The target is the bacterial ferric uptake regulation protein.

Target sequence: MLDQDEQSLHSRFTDFEKFCRKKGLKMTHQRLEIYRELLTSSDHPTVEALFLRVRKRIPTISLDTVYRTLALLEEAGMTNRIQTSEGLTRFESDYGVHHHLTCKKCQKIEDFIWESFDTMLLPPELEAWGTIQTRNIVAEGICKDCLKKEKK

Starting antibody Fv, numbered sequentially along each chain: VH: EVQLVQSGAEVKKPGSSVKVSCKASGGDSDLYAISWVRQAPGQGLEWMGGINTVIDSTNYAQKFQGRVTITADESTSTAYMELSSLRSEDTAVYYCARPLTKNYWERLLAYSWGQGTLVTVSS VL: NFMLTQPHSVSESPGKTVTISCTRSSGSIRRNYVYWYQQRPGSAPTTVIYRNSERPSGVPDRFSGSIDSSSNSASLTISGLKTEDEADYYCQSQDSSLNIAVFGGGTKLTVL

In silico complex, binder last:
Amino acid sequence: MLDQDEQSLHSRFTDFEKFCRKKGLKMTHQRLEIYRELLTSSDHPTVEALFLRVRKRIPTISLDTVYRTLALLEEAGMTNRIQTSEGLTRFESDYGVHHHLTCKKCQKIEDFIWESFDTMLLPPELEAWGTIQTRNIVAEGICKDCLKKEKK
Amino acid sequence: EVQLVQSGAEVKKPGSSVKVSCKASGGDSDLYAISWVRQAPGQGLEWMGGINTVIDSTNYAQKFQGRVTITADESTSTAYMELSSLRSEDTAVYYCARPLTKNYWERLLAYSWGQGTLVTVSS
Amino acid sequence: NFMLTQPHSVSESPGKTVTISCTRSSGSIRRNYVYWYQQRPGSAPTTVIYRNSERPSGVPDRFSGSIDSSSNSASLTISGLKTEDEADYYCQSQDSSLNIAVFGGGTKLTVL
């Protein structure tokens, strides 16, 4: 999860505006609010989840505008896609070292830290494959809240 | 693998300016971002600033704000660092460096290094 | 701004293990990647660890990197120490706003 310090947010918005200007685009209020929502979201939203949250503040926003804004952010290197077994694409802006825990029932994604895994030597044959840029654990199961519901 | 090749050594008088170039070549020759790092004789590495060509953004260390200008020409895959109002303490080896990828979150971190350019400032 | 503090020098015998620390003064070490560089006299730095713990191709697996959130520090560990490992070692990280990068002061490794 990114620091919500106002100076950090301002720096992020300034950089996104520069990218938009380079592309011949303006930093619209809609693009700003989509990026703000992504930066303050720790639950790795889908496009639809992000859209619904931004729509509370901008009732006229379209799903397509959210999708296009995420594509711009990805092109700028400012967001990453998260692959899950559910098939829906999720997005994050926090690039710090962390791992994901996914509930198969409610699809909630939680971050966790595992420092011993982060420092573990990878099998030597992976060095011959190429340059490893990231490693992550994705663990899937049923969260405590969903297990409670299943007892009914 | 990308190679960063810098312009040759320079000898300058106090009060003048120097402009060092850094050309990316080889496999992945995109600039992405270029940082400039200097090292005075017997001293450590000091980050001066950098340019991110993906987002068209520059950042400078406070110490060099106002004296350093970093630019890039994407058509030639070349970045430049110009340091003005040179003093004897600006005598150093100047390195350029590039990040591993265009990733915004590590854009200021060096991965590939140039060979260095010695700039000597003497009267 | 923040600082990265490294020991000025470390020494150890060939075949042994050395650990070089890099302590961050403010902000979280875990939220901003740490890179490590080796610099031999008269040469440009070379990257030996990126993204906290990854090794570039060609760097021996006796080089390893780690972070420790509780001490807000990173470490470079060199096992099976060889005389060719004698060099200066630097860590680097970024501030949380991604506006500046900072190098550690450097550590001179002597292999005796």

Every structure and every effect on binding described here is a computed prediction, not a measurement.

## Candidate 1

Heavy-chain E106P with light-chain E54N is predicted to destabilize the complex greatly, so the starting design remains the current lead. Light-chain Glu54 forms a salt bridge with target Arg135, while heavy-chain Glu106 has no steady target contact. The mutant cannot be placed reliably. Proline may distort CDR-H3, or the lost charge may matter.

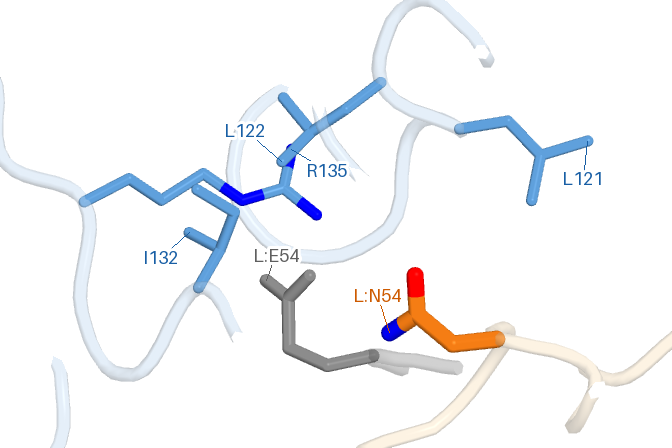
Light-chain E54N, old side chain gray and new orange, with target Leu122, Ile132 and Arg135 in blue. Dashes in these pictures mark polar contacts in a single prediction; a bond that most other predictions lack is treated as absent in the text.

## Candidate 2

Heavy-chain Y104L with light-chain R31K is expected to leave affinity about the same, and neither is kept. Leu104 retains the tyrosine's packing against target Arg12 and backbone hydrogen bond to Gly77, but loses Asp15 and Met78. Light-chain Lys31 gives up the arginine's contacts, including a salt bridge to target Asp94. These interactions seem dispensable here.

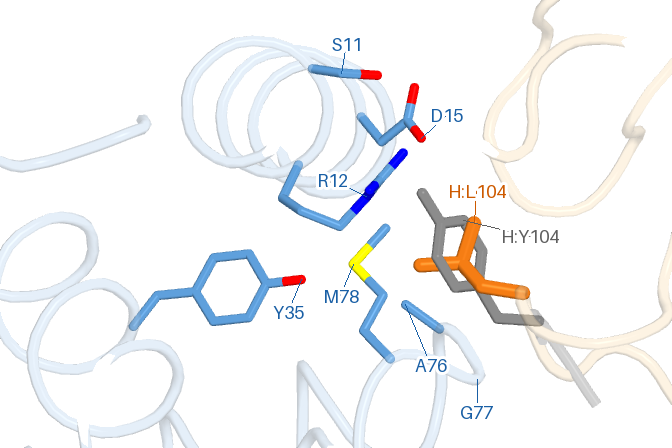
Heavy-chain Y104L beside target Arg12, Asp15, Gly77 and Met78.

## Candidate 3

Heavy-chain T101N and N103D are expected to reduce affinity sharply and are dropped. The original CDR-H3 residues only graze target Gln133 and Gly77, respectively, and the mutant has no dependable pose. The contacts do not explain so large a loss.

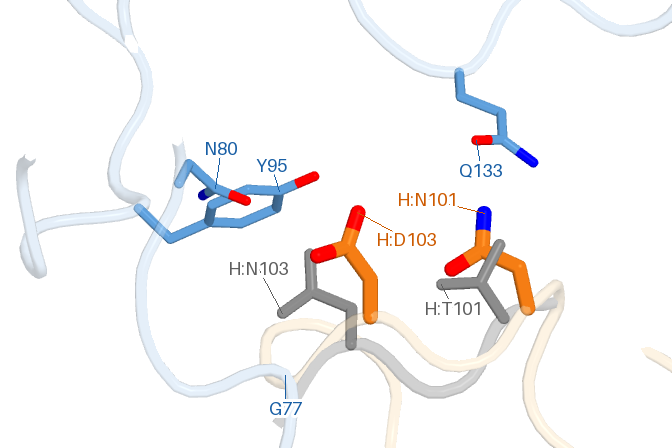
Heavy-chain T101N and N103D, overlaid on the earlier pose, near target Gly77 and Gln133.

## Candidate 4

Combining heavy-chain I55E with light-chain R30D and E54Y is predicted to destabilize the complex severely, leaving the lead unchanged. No clear binding mode emerges, but the old contacts suggest charge repulsion. Heavy-chain Ile55 rests against target Asp15, Phe19, Ala76 and Met78, a poor setting for a carboxylate. Light-chain Arg30 pairs with target Glu115 and Asp118, which would repel aspartate. Light-chain Tyr54 also cannot form the salt bridge to target Arg135.

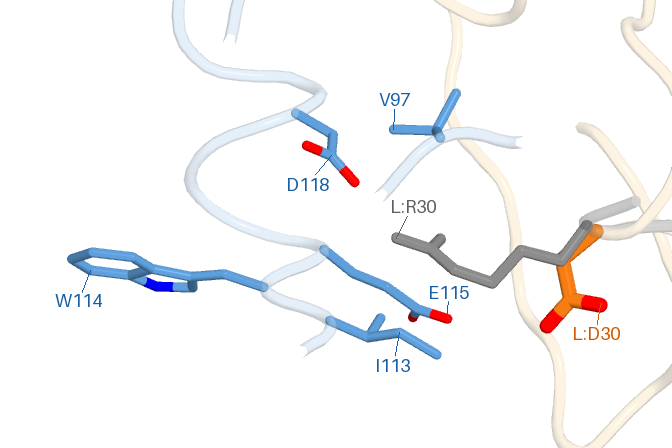
Light-chain R30D, overlaid on the earlier pose, near target Glu115 and Asp118.

## Candidate 5

With heavy-chain I55D and light-chain E54W, a large reduction in affinity is expected, and the pair is set aside. The mutant's placement is uncertain. An acid again replaces heavy-chain Ile55 beside target Asp15 and Phe19, while light-chain position 54 loses the charge that pairs with target Arg135. Either could contribute.

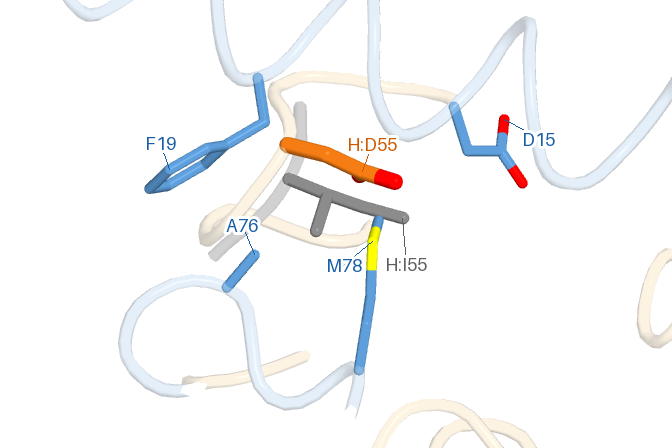
Heavy-chain I55D beside target Asp15, Phe19, Ala76 and Met78.

## Candidate 6

Light-chain E54W and A101G are predicted to stabilize the complex, and this candidate becomes the current lead. Trp54 trades the salt bridge for packing against target Leu122, Ile132, Thr134 and Arg135, a partly nonpolar surface suited to a broad ring. Light-chain position 101 has no steady contact before or after, so tryptophan is the likelier contributor, though it is not tested alone. Its acceptance points to heavy-chain I55D as the problem in candidate 5.

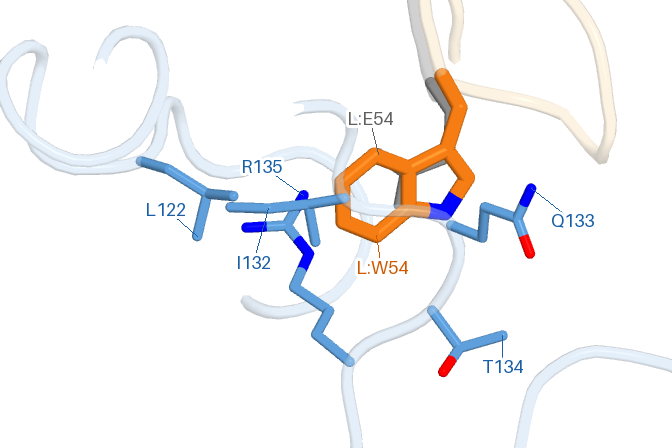
Light-chain E54W beside target Leu122, Ile132, Thr134 and Arg135.

## Candidate 7

Heavy-chain V54I with light-chain Y33I and N52W is expected to enhance affinity, and all three enter the current lead. Light-chain Asn52 hardly reaches the target, whereas Trp52 lies against target Asp118 and Thr119. Heavy-chain Ile54 keeps the valine's contacts with target Lys22 and Ala76, and light-chain Ile33 loses the tyrosine's packing against target Gly96. The added tryptophan surface is a plausible cause, but CDR-H3 contacts also rearrange.

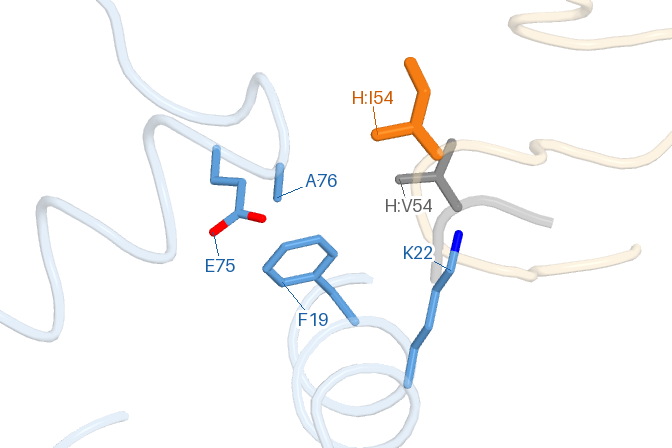
Heavy-chain V54I beside target Phe19, Lys22 and Ala76.

## Candidate 8

Heavy-chain T53V with light-chain Y50F and R51Q is predicted to destabilize the complex and is not kept. Heavy-chain Val53 preserves the backbone hydrogen bond to target Lys22. Light-chain Phe50 lacks the hydroxyl that bonds to the backbone of target Ile132, and Gln51 engages target Tyr95 as the antibody shifts. Losing that backbone anchor may contribute.

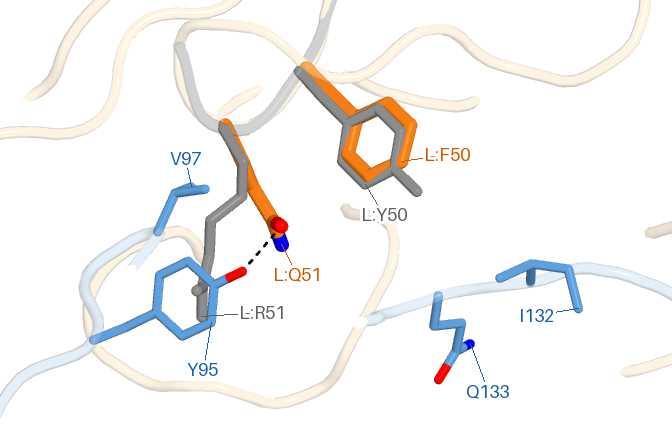
Light-chain Y50F and R51Q, with the old binder overlaid on the new pose, near target Tyr95 and Ile132.

## Candidate 9

For heavy-chain N103Y with light-chain S53E and R55H, the prediction is a strongly destabilized complex, so the lead stands. Light-chain Ser53 hydrogen-bonds to the backbone of target Thr119 and Met120. Glutamate loses these bonds and, although it pairs with target Arg135, approaches the like charge of Asp118. Light-chain His55 loses the salt bridge to target Glu127. New packing by heavy-chain Tyr103 against target Gly77 and Asn80 apparently cannot compensate.

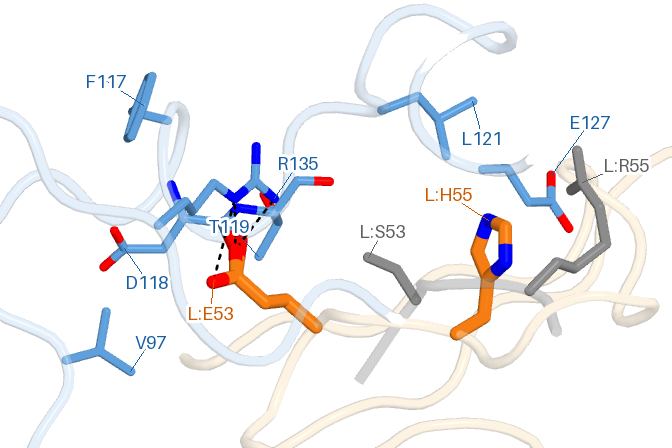
Light-chain S53E and R55H near target Asp118, Thr119, Glu127 and Arg135.

## Candidate 10

Heavy-chain I54Y and D56Q with light-chain W54H are expected to reduce affinity greatly and are discarded. Light-chain His54 retains only target Ile132 from the tryptophan's broad footprint. Heavy-chain Gln56 loses the packing against target Lys22, and Tyr54 rests on target Phe19 instead of Ala76. With both chains altered and the pose displaced, no single cause can be assigned.

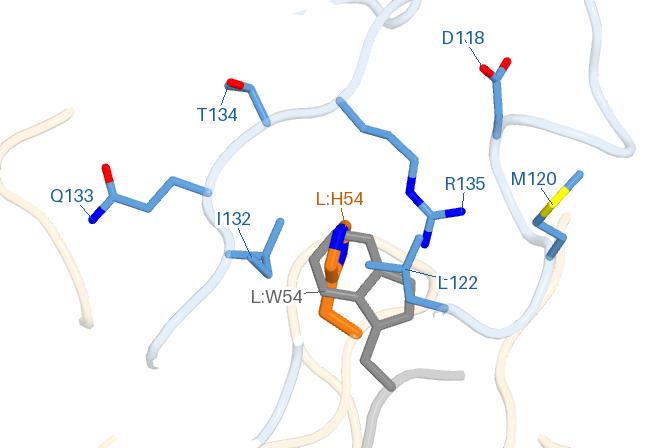
Light-chain W54H beside target Leu122, Ile132 and Arg135.

## Candidate 11

Heavy-chain I55V with light-chain S96Y leaves predicted stability essentially unchanged, and neither is carried forward. Valine covers target Asp15 and Phe19 as isoleucine does, suggesting that a smaller nonpolar residue suffices. Light-chain Ser96 only brushes target Ser11, and tyrosine finds no steady partner.

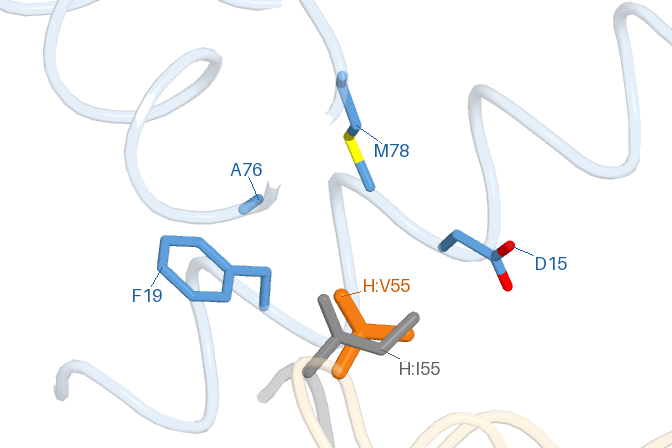
Heavy-chain I55V beside target Asp15 and Phe19.

## Candidate 12

Heavy-chain Y104R with light-chain R30G and W54N is predicted to stabilize the complex and becomes the current lead. Light-chain Asn54 replaces broad packing with a hydrogen bond to target Arg135, and Gly30 gives up a salt bridge to target Glu115. Heavy-chain Arg104 lies against target Asp94, a complementary charge, but also near target Arg12. These contacts do not readily explain the gain. They do suggest that light-chain position 54 need not be bulky, and that heavy-chain proline is the likelier problem in candidate 1.

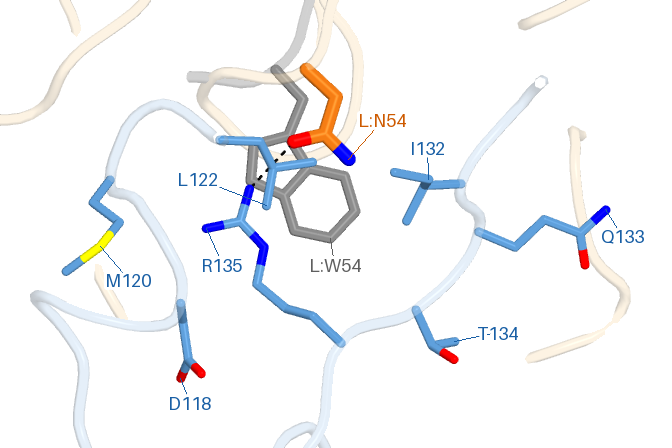
Light-chain W54N beside target Leu122, Ile132 and Arg135.

## Candidate 13

Heavy-chain I55F and R104P with light-chain S53F are expected to reduce affinity steeply and are rejected. No trustworthy pose results. Phenylalanine may crowd target Asp15 and Phe19 at heavy-chain position 55, and at light-chain position 53 it cannot reproduce serine's bonds to the target backbone. Proline may also distort CDR-H3.

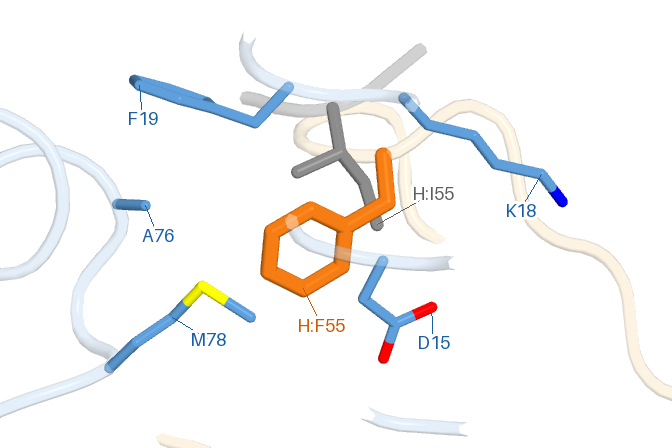
Heavy-chain I55F beside target Asp15, Lys18 and Phe19.

## Candidate 14

Pairing heavy-chain L100V with light-chain R31S is predicted to destabilize the complex greatly, so neither is kept. In the current lead, heavy-chain Leu100 contacts target Thr131 and Gln133, while light-chain Arg31 bonds to the backbone of target Val97 and lies along Ile113 and Glu115. Shorter side chains may not reach these partners, though the mutant's pose is too uncertain to tell.

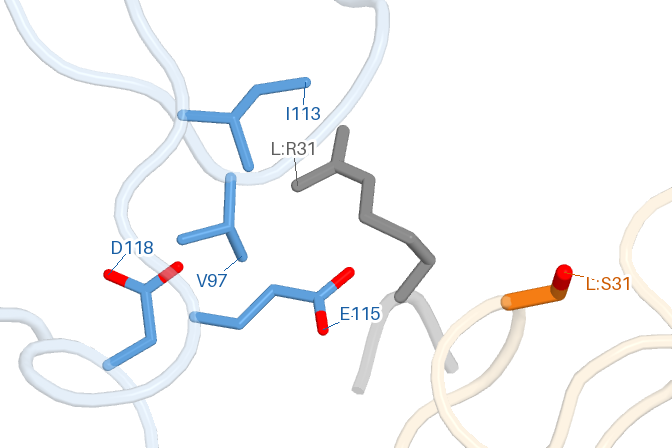
Light-chain R31S, overlaid on the earlier pose, near target Val97, Ile113 and Glu115.

## Candidate 15

Heavy-chain I54V and R104Y, both returns to starting residues, are expected to reduce affinity, and the lead holds. Val54 loses the isoleucine's packing against target Phe19 but gains a backbone bond to Lys22. Tyr104 adds hydrogen bonds to target Asp15 and Asp94. The result favors heavy-chain Ile54 and Arg104 as a pair, and shows that extra hydrogen bonds need not improve a prediction.

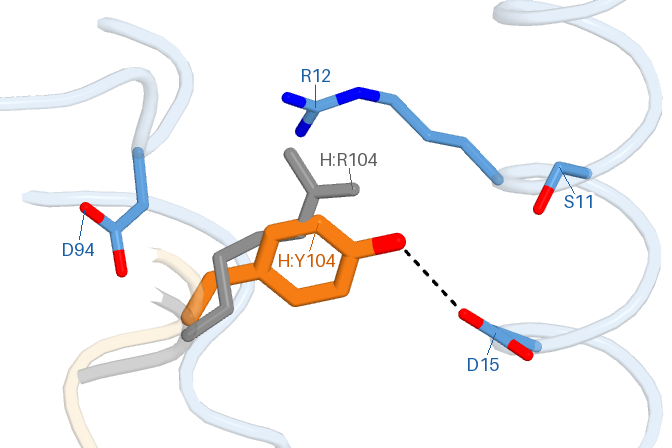
Heavy-chain R104Y beside target Arg12, Asp15 and Asp94.

## Candidate 16

With heavy-chain L100N and R104Y, a large destabilization is predicted, and both are dropped. Asn100 loses the leucine's contacts with target Thr131 and Gln133, and Tyr104 settles against target Arg12, Asp15 and Met78 in a shifted pose. Candidate 15 shares R104Y and suffers less, which suggests that heavy-chain Leu100 is an anchor.

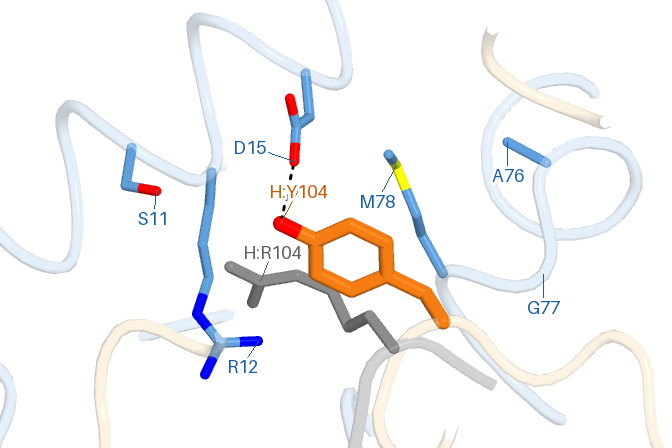
Heavy-chain R104Y, with the old binder overlaid on the new pose, near target Arg12, Asp15 and Met78.

## Candidate 17

Light-chain R51A and S53K are expected to reduce affinity sharply and are not adopted. Alanine removes the arginine's hydrogen bond to the backbone of target Gln133. Lysine keeps the serine's bond to target Thr119 but loses that to Met120. The antibody moves, and light-chain Asn54 lets go of target Arg135, suggesting that these CDR-L2 contacts support one another.

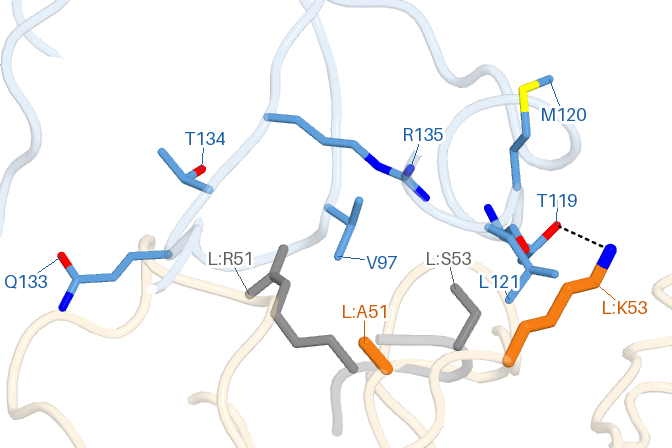
Light-chain R51A and S53K near target Thr119, Met120, Gln133 and Arg135.

## The final design

Candidate 12 is the best overall, and its complex is predicted to be far more stable than the starting one. It carries heavy-chain V54I and Y104R with light-chain R30G, Y33I, N52W, E54N and A101G.

Final sequence: VH: EVQLVQSGAEVKKPGSSVKVSCKASGGDSDLYAISWVRQAPGQGLEWMGGINTIIDSTNYAQKFQGRVTITADESTSTAYMELSSLRSEDTAVYYCARPLTKNRWERLLAYSWGQGTLVTVSS VL: NFMLTQPHSVSESPGKTVTISCTRSSGSIGRNIVYWYQQRPGSAPTTVIYRWSNRPSGVPDRFSGSIDSSSNSASLTISGLKTEDEADYYCQSQDSSLNIGVFGGGTKLTVL

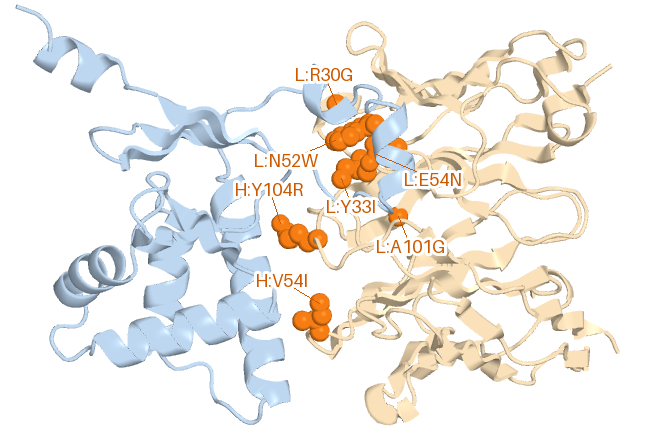
The final complex, with the target pale blue, the binder pale orange and side chains that differ from the start as orange spheres.

## What the target wants

The predictions favor a light chain that hydrogen-bonds to the target backbone: Tyr50 to target Ile132, Arg51 to target Gln133, a small Ser53 to target Thr119 and Met120, and a long Arg31 to target Val97. Around these, light-chain Trp52 covers target Asp118 and Thr119, and light-chain Arg55 pairs with target Glu127. Light-chain position 54 can meet target Arg135 with either tryptophan or asparagine.

On the heavy chain, they favor aliphatic side chains: Ile54 and isoleucine or valine at 55 against target Phe19, and Leu100 against target Thr131 and Gln133. Heavy-chain Arg104 and Trp105 cover the region around target Asp94.

The predictions disfavor acids at heavy-chain 55 or light-chain 30 and 53, all near target carboxylates, along with prolines in CDR-H3 and shortened anchor residues. Because every candidate combines mutations, each single-position preference remains an inference.